Engineer: The target is a DUF669 domain-containing protein from Pseudomonas.

Target sequence: MKNNATGRFKWKVGAQAFESTDLGFVADDQSEDFVVQARSTASDGVDVELTLYIPERDPQRKKYTYGSHDEYQASVHYTVGGRPNSWQGGYVVREAADFSSSDPGIWRVKLIFGIEVALNGGVISIKGEGDVKGAAPWGKTLRKRFPSKPKRKPLPPG

Starting binder: MEEVRAYDLFGATVYELTEEQAKRLAKNPKYVVVRQKSGRYYAAIASNGNRVSLSFARFLARLVERLR

Predicted starting complex, target first:
């Protein structure tokens, strides 16, 4: 089993359309902050992944716009061939969220987004939407979906 | 060379730090430093070197506590 999440994401990068049912949905049961990931493969065979983090501190807040210095802000990355590219413009709308059940397996969210990322020496626009149900329990599923092991790295300068 | 454990997650890097290391790294405004209930400190930064939000840093730190 690759993940518990079900649903569909669709987005466009320029003229190229993507669709994905290979989804990840990770939600923190203490704060209900969450990450959604959608994986696909481009026509040239390169793997791509959209990753959207949304804080849920204020359930009345639906839209997150790039450039806010708020402590509670979205973060979006578009990964191409394993190389993540952070958003540098745009927005994410949390169109719907239902975390009311005690069973994370039926939690669901719907997102709408229009973001900009730096890629190949330029800025590309990514627009899309998606729906996902079934948040993964923290632990085993996270390791399978996000297999990065700890590494020893130099302490960055202060 | 002073080395620390690090995790690459969701487009960010999270460093596991001692309190003393966290105090030094907190001087750099690109890093967001958080303390977990375990007493361990973490610092997060986006893979492109930009600052992450406090909420995202807290989310990542809780996740790393589960992954360690």
């Amino acid at each position: 089993m690759k993940n518990n999440a079900t649903g569909r994401f669709k987005w466009k990068v320029g003229a190229q359309a993507f669709e994905s049912t290979d989804l990840g949905f990770v939600a923190d049961d203490q704060s209900e902050d969450f990450v959604v990931q959608a994986r696909s493969t481009a026509s040239d065979g390169v793997d791509v992944e959209l990753t959207l983090y949304i804080p849920e501190r204020d359930p009345q807040r639906k839209k997150y716009t790039y450039g806010s210095h708020d402590e509670y802000q979205a973060s979006v990355h578009y990964t191409v061939g394993g190389r993540p590219n952070s958003w540098q413009g745009g927005y994410v709308v949390r169109e719907a969220a239902d975390f009311s059940s005690s069973d994370p397996g039926i939690w669901r969210v719907k997102l709408i987004f229009g973001i900009e990322v730096a890629l190949n020496g330029g800025v590309i626009s990514i627009k899309g939407e998606g729906d996902v149900k079934g948040a993964a329990p923290w632990g085993k599923t996270l390791r399978k979906r996000f297999p990065s092991k700890p590494k020893r790295k130099p302490l960055p300068p202060g | 060379m002073e080395e620390v454990r690090a995790y690459d997650l969701f487009g960010a890097t999270v460093y596991e730090l001692t309190e003393e290391q966290a105090k030094r790294l907190a001087k750099n405004p690109k890093y967001v430093v958080v303390r977990q209930k375990s007493g361990r400190y973490y610092a997060a930064i986006a893979s492109n070197g930009n600052r992450v939000s406090l909420s995202f840093a807290r989310f990542l730190a809780r996740l790393v506590e589960r992954l360690r």

Analyst: Every structure and outcome here is a model's prediction, plausible but untested.

Engineer: What does L25A/N28R/S53Y do?

Analyst: It is predicted to bind much more weakly. Alanine loses the packing of binder L25 against target P156, and both loop substitutions shift their hydrogen bonds to other target backbone groups. The lost packing may matter, but no change is isolated.

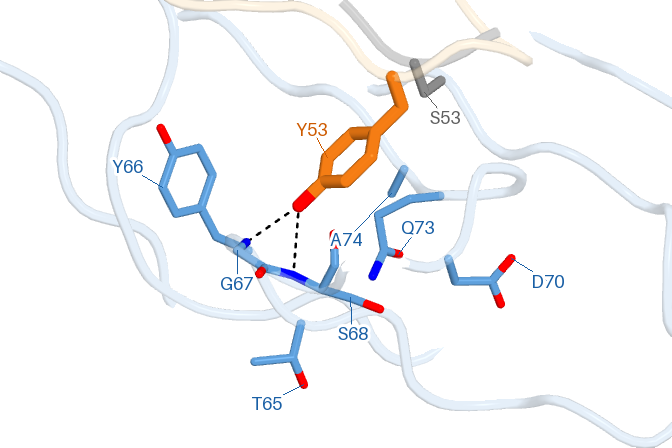
S53Y near target G67, S68 and Q73, with old side chains gray, new ones orange and target residues blue. These views use one predicted model apiece and draw its polar contacts as dashes; the discussion ignores those that don't recur across predictions.

Engineer: And L54F/R58Q/R62Y?

Analyst: The predicted effect is strongly negative. On the binder's second helix, F54 loses leucine's contact with target E71, while Q58 contributes little. Y62 reaches target D33 and W138 but gives up arginine's salt bridge to D28, suggesting that this acidic loop prefers a positive partner.

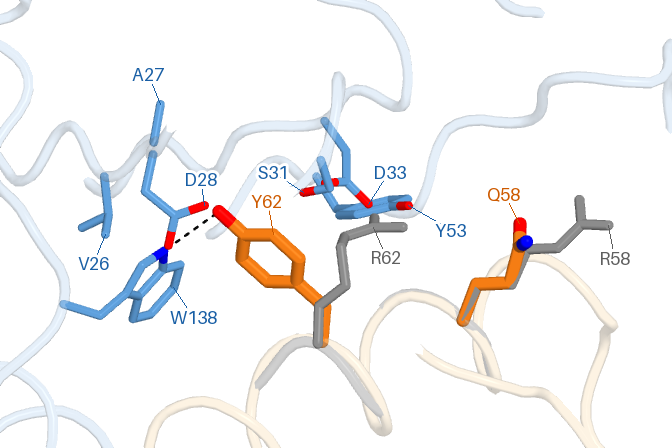
R62Y and R58Q near target D28, D33 and W138, with the old binder laid onto the new pose.

Engineer: How does K27N/S55L/F59V fare?

Analyst: It is far less likely to bind, by the model, which finds no reliable placement. Binder K27 is peripheral, but S55 normally hydrogen-bonds to target Y53 and E71, and F59 lies against V35, Y53 and W138. Removing a hydroxyl and an aromatic ring plausibly undermines that anchorage.

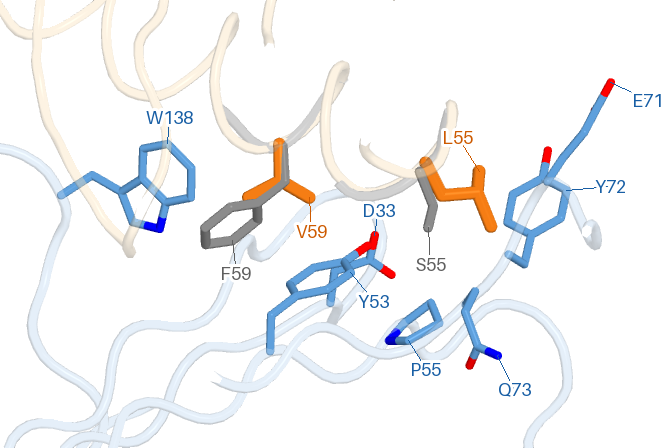
S55L and F59V near target Y53, E71 and W138, with the variant laid onto the earlier design's pose.

Engineer: What about F10P alone?

Analyst: That is expected to hurt badly. The binder's F10 reaches from a loop to target V35, Q37, T51 and F146, and its backbone bonds to H77. Proline keeps only F146, probably because it is too short to fill the site and has no backbone NH to donate.

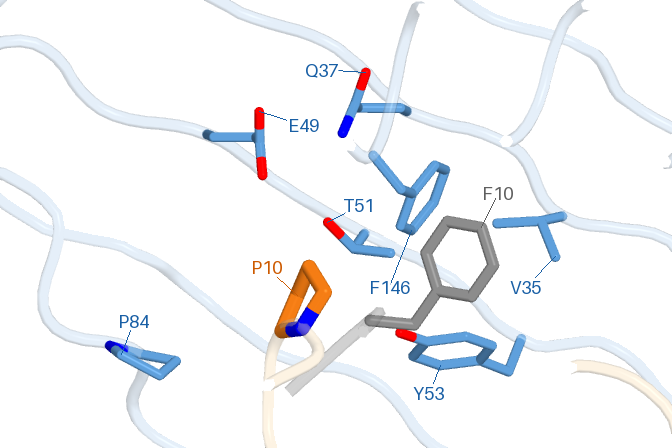
F10P near target V35, Q37, T51 and F146.

Engineer: What happens with R58K?

Analyst: It is a poorer predicted binder. The helical arginine only grazes target Y72, and lysine finds no stable partner. Binder N28 and S53 also lose hydrogen bonds, though the local contacts do not explain why.

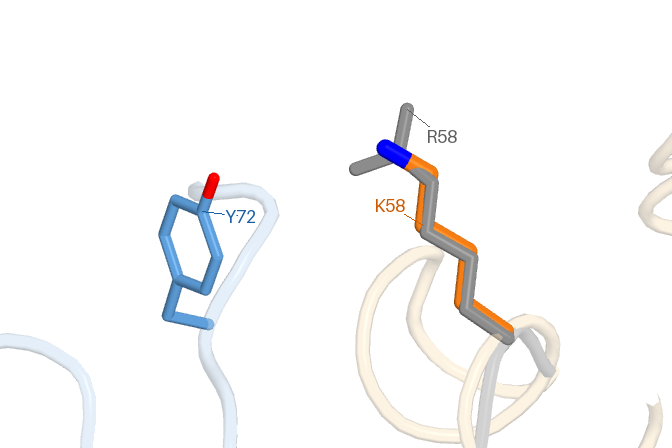
R58K beside target Y72.

Engineer: And K27S/N48L/F59M?

Analyst: Predicted binding is much weaker. Binder position 27 stays marginal and L48 touches target N85. M59 loses the ring's contacts with target D28 and V35, and binder S55 loses its bonds to E71. Flexible methionine may fill this site poorly, though the other changes could contribute.

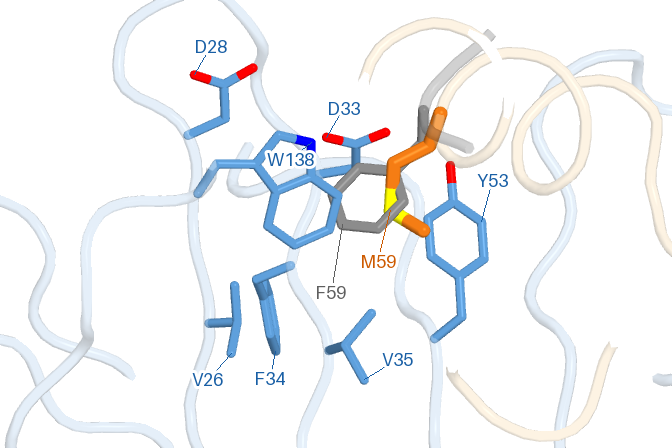
F59M near target D28, V35, Y53 and W138.

Engineer: What does N48D do?

Analyst: It is expected to help, and becomes the incumbent. The binder's loop asparagine hardly reaches target S86, whereas aspartate hydrogen-bonds to both its backbone and side chain. A carboxylate, with two accepting oxygens, seems well matched to those donors.

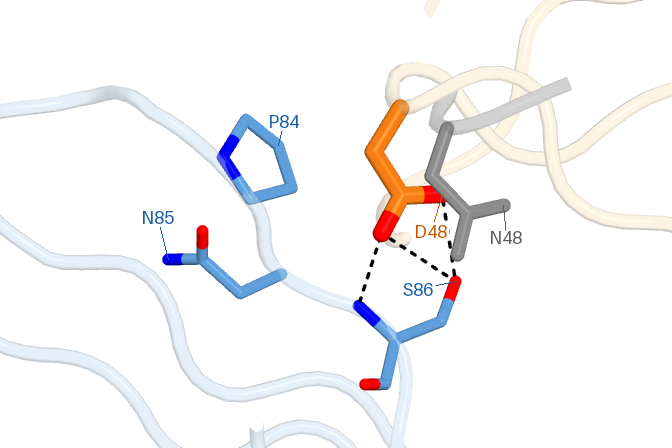
N48D beside target P84, N85 and S86.

Engineer: With D48 carried forward, how about V4D/F10L/F59K?

Analyst: The predicted effect is severely negative, with no dependable pose. Binder V4 normally packs against target L155, while F10 and F59 cover the surface around V35. Adding two charges at largely nonpolar sites and removing both rings probably costs too much packing.

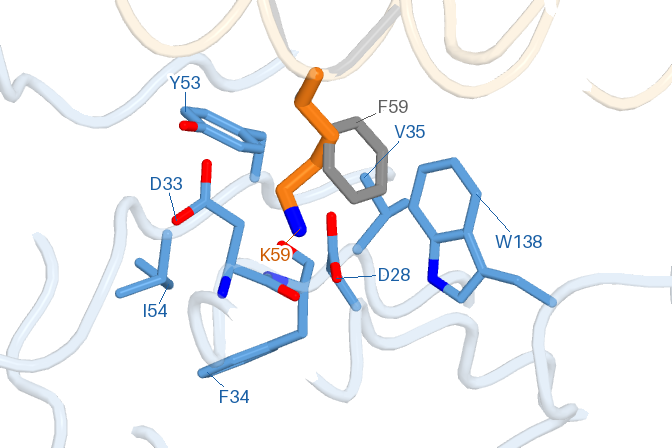
F59K near target V35, Y53 and W138, with the variant laid onto the earlier design's pose.

Engineer: And E2K/Y31A/A46H?

Analyst: This candidate is less likely to bind, by the model. Binder position 2 loses its backbone bond to target L155, and A31 loses tyrosine's contact with P156. H46 gains packing on target H77 and P84 through S86, apparently too little to offset the loosened grip on the target's tail.

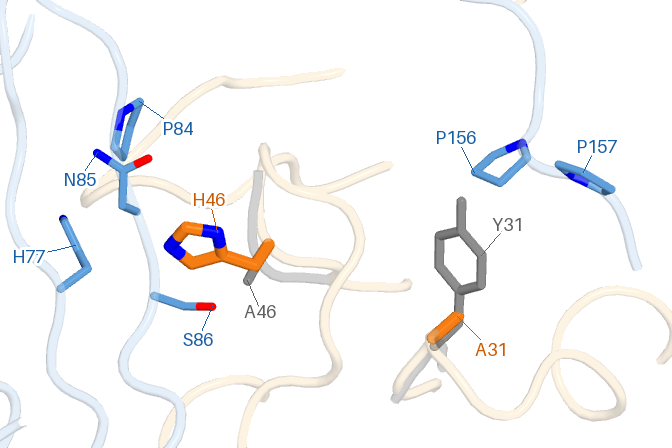
A46H and Y31A near target H77, P84 through S86, and P156.

Engineer: What comes of F10K/Y15H/F56Y?

Analyst: It is a far poorer predicted binder. Binder K10 retains only target F146, as proline did, and H15 keeps P156 but loses K153. Y56 preserves its packing and adds target H77. Vacating the F10 site is a likely cause, though not an isolated one.

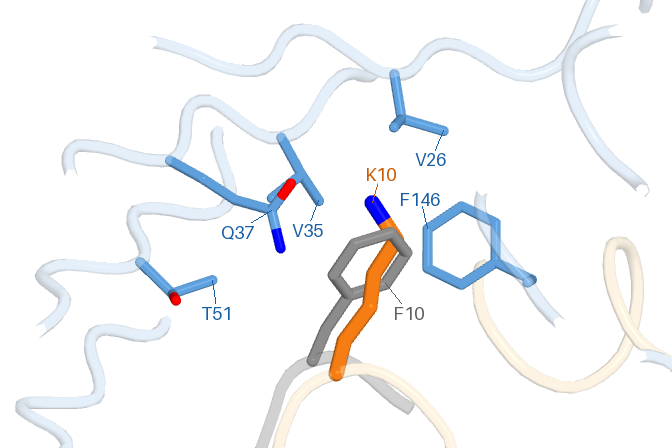
F10K near target V26, V35, Q37, T51 and F146.

Engineer: How does M1W/V4E/F56W compare?

Analyst: It is expected to hurt a great deal. Both binder tryptophans add contacts, W1 along the target's tail and W56 with V35. E4 keeps its strand pairing with target K153 but loses L155, as do the side chains of binder E2 and Q21. Extra contacts may not replace that nonpolar cluster.

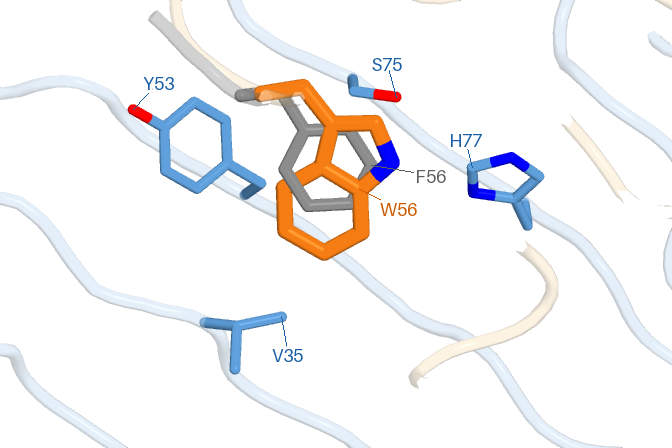
F56W near target V35, Y53, S75 and H77.

Engineer: And Y7W?

Analyst: The prediction is essentially unchanged, so the incumbent stays. Either ring on the binder's first strand rests against target P150, and the larger one gains no partner.

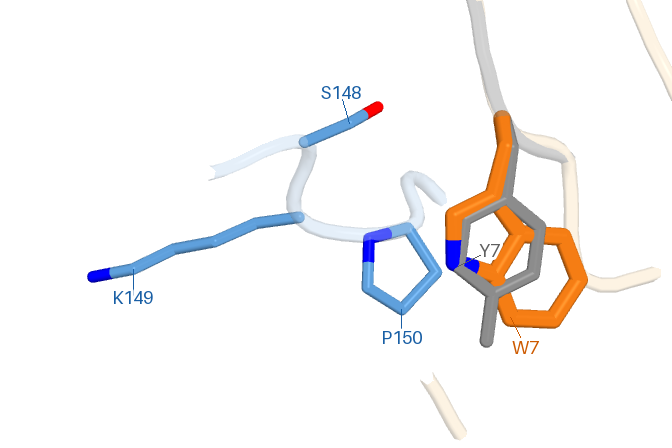
Y7W beside target S148, K149 and P150.

Engineer: What about N28D/Y31H/L63D?

Analyst: It is predicted to bind far more weakly. Binder positions 28 and 31 keep their contacts with the tail, but D63 loses leucine's packing against target W138 and L142, and binder F59 also leaves W138. A charge facing that hydrophobic helix is the likeliest culprit.

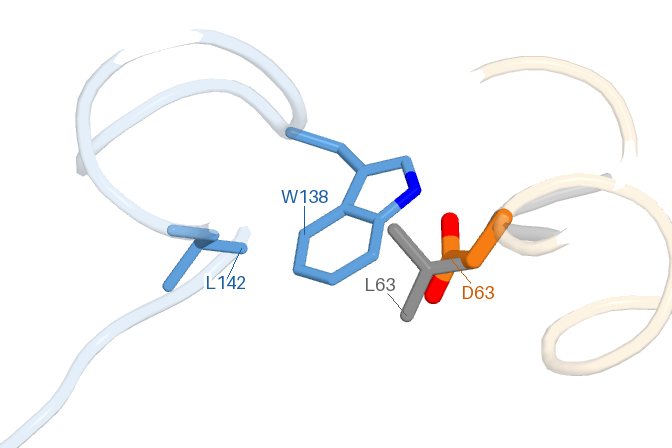
L63D near target W138 and L142.

Engineer: And Y7W/L25R/S53P?

Analyst: This candidate is predicted to bind more tightly and becomes the incumbent. Binder R25, in the first helix, lays its long side chain against target L155 and hydrogen-bonds to the P156 backbone. P53 trades a hydrogen bond for packing on target Q73 and S75, perhaps steadying the start of the second helix. W7 still rests on target P150 and was neutral alone, so the gain probably involves one or both of the others.

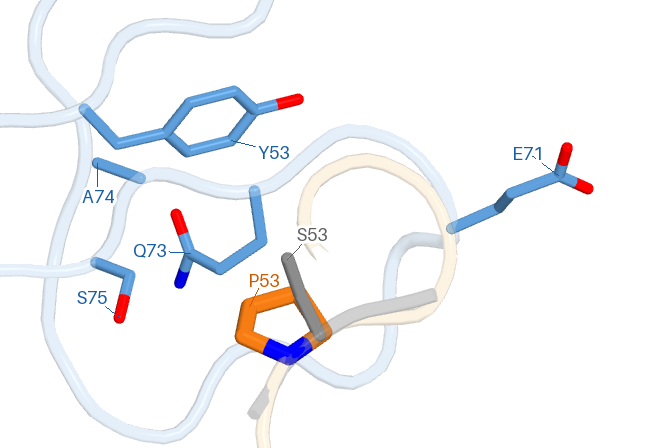
S53P near target Q73, A74 and S75.

Engineer: Building on that, what does S47G do?

Analyst: It makes no appreciable predicted difference and is not kept. The binder's loop largely lets go of target P84 while D48 picks up N85, so the serine's contact looks dispensable.

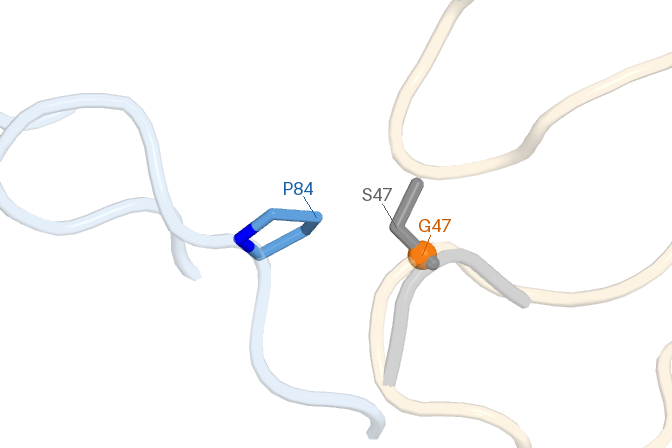
S47G beside target P84.

Engineer: And D48N?

Analyst: The predicted effect is sharply negative. Restoring the binder's asparagine removes both hydrogen bonds to target S86, and binder R58 loses a salt bridge to E71. The two residues are nearly the same size, so the carboxylate's chemistry appears to be what counts.

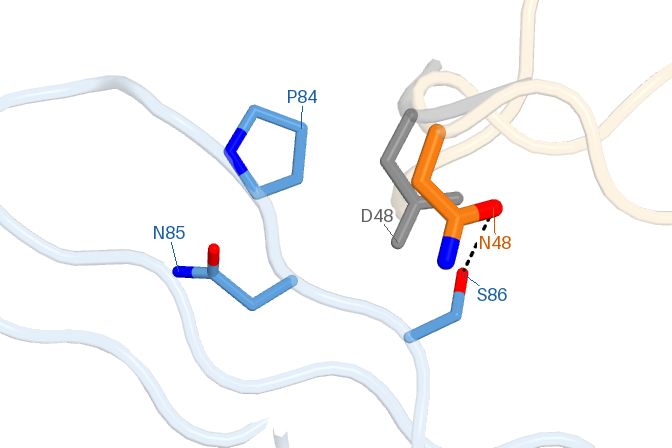
D48N beside target P84, N85 and S86.

Engineer: What about E2L?

Analyst: Predicted binding stays about level, and the incumbent remains. Binder position 2 bonds to target L155 through its backbone, which leucine does equally well.

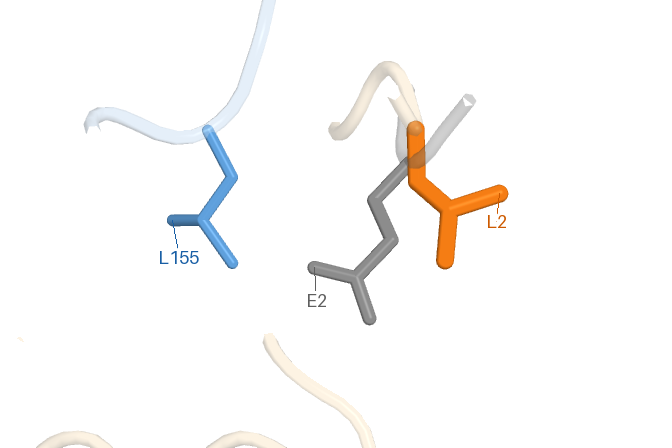
E2L beside target L155.

Engineer: Which design is best overall?

Analyst: The one carrying Y7W/L25R/N48D/S53P, a far better predicted binder than the start, with a confidently modelled interface.

Final binder: MEEVRAWDLFGATVYELTEEQAKRRAKNPKYVVVRQKSGRYYAAIASDGNRVPLSFARFLARLVERLR

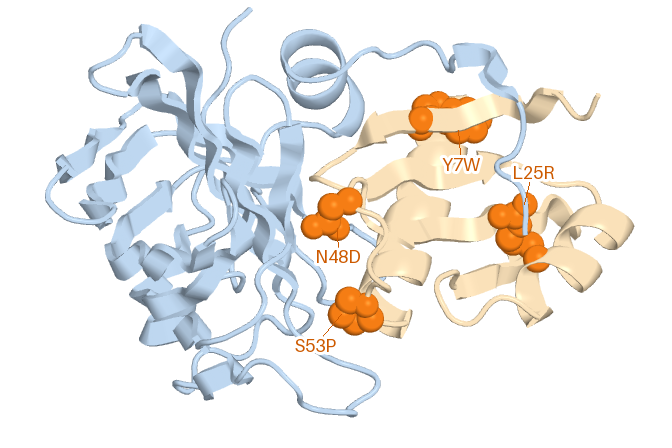
The whole final complex, with the target pale blue, the binder pale orange and side chains that differ from the start as orange spheres.

Engineer: What does this target want from a binder?

Analyst: The predictions favor backbone pairing between binder positions 2, 4 and 6 and target L155, K153 and K151, with V4, Y15 and R25 packing around the tail. They favor phenylalanine at binder positions 10 and 59 over the surface around target V35, F56 and small, polar S55 against target Y53, and hydrophobic L63 against W138 and L142. Binder D48 supplies acceptors for target S86, while R58 and R62 face acidic E71, D28 and D33. Proline suits binder position 53, and positions 2, 7 and 47 tolerate some variation.

The predictions argue against shrinking the aromatic anchors, putting charges at binder positions 4, 10, 59 or 63, and assuming that similar residues are interchangeable at 48 or 58. The single changes give the firmest evidence, for F10, D48 and R58; the other preferences are inferred from contacts and combined changes.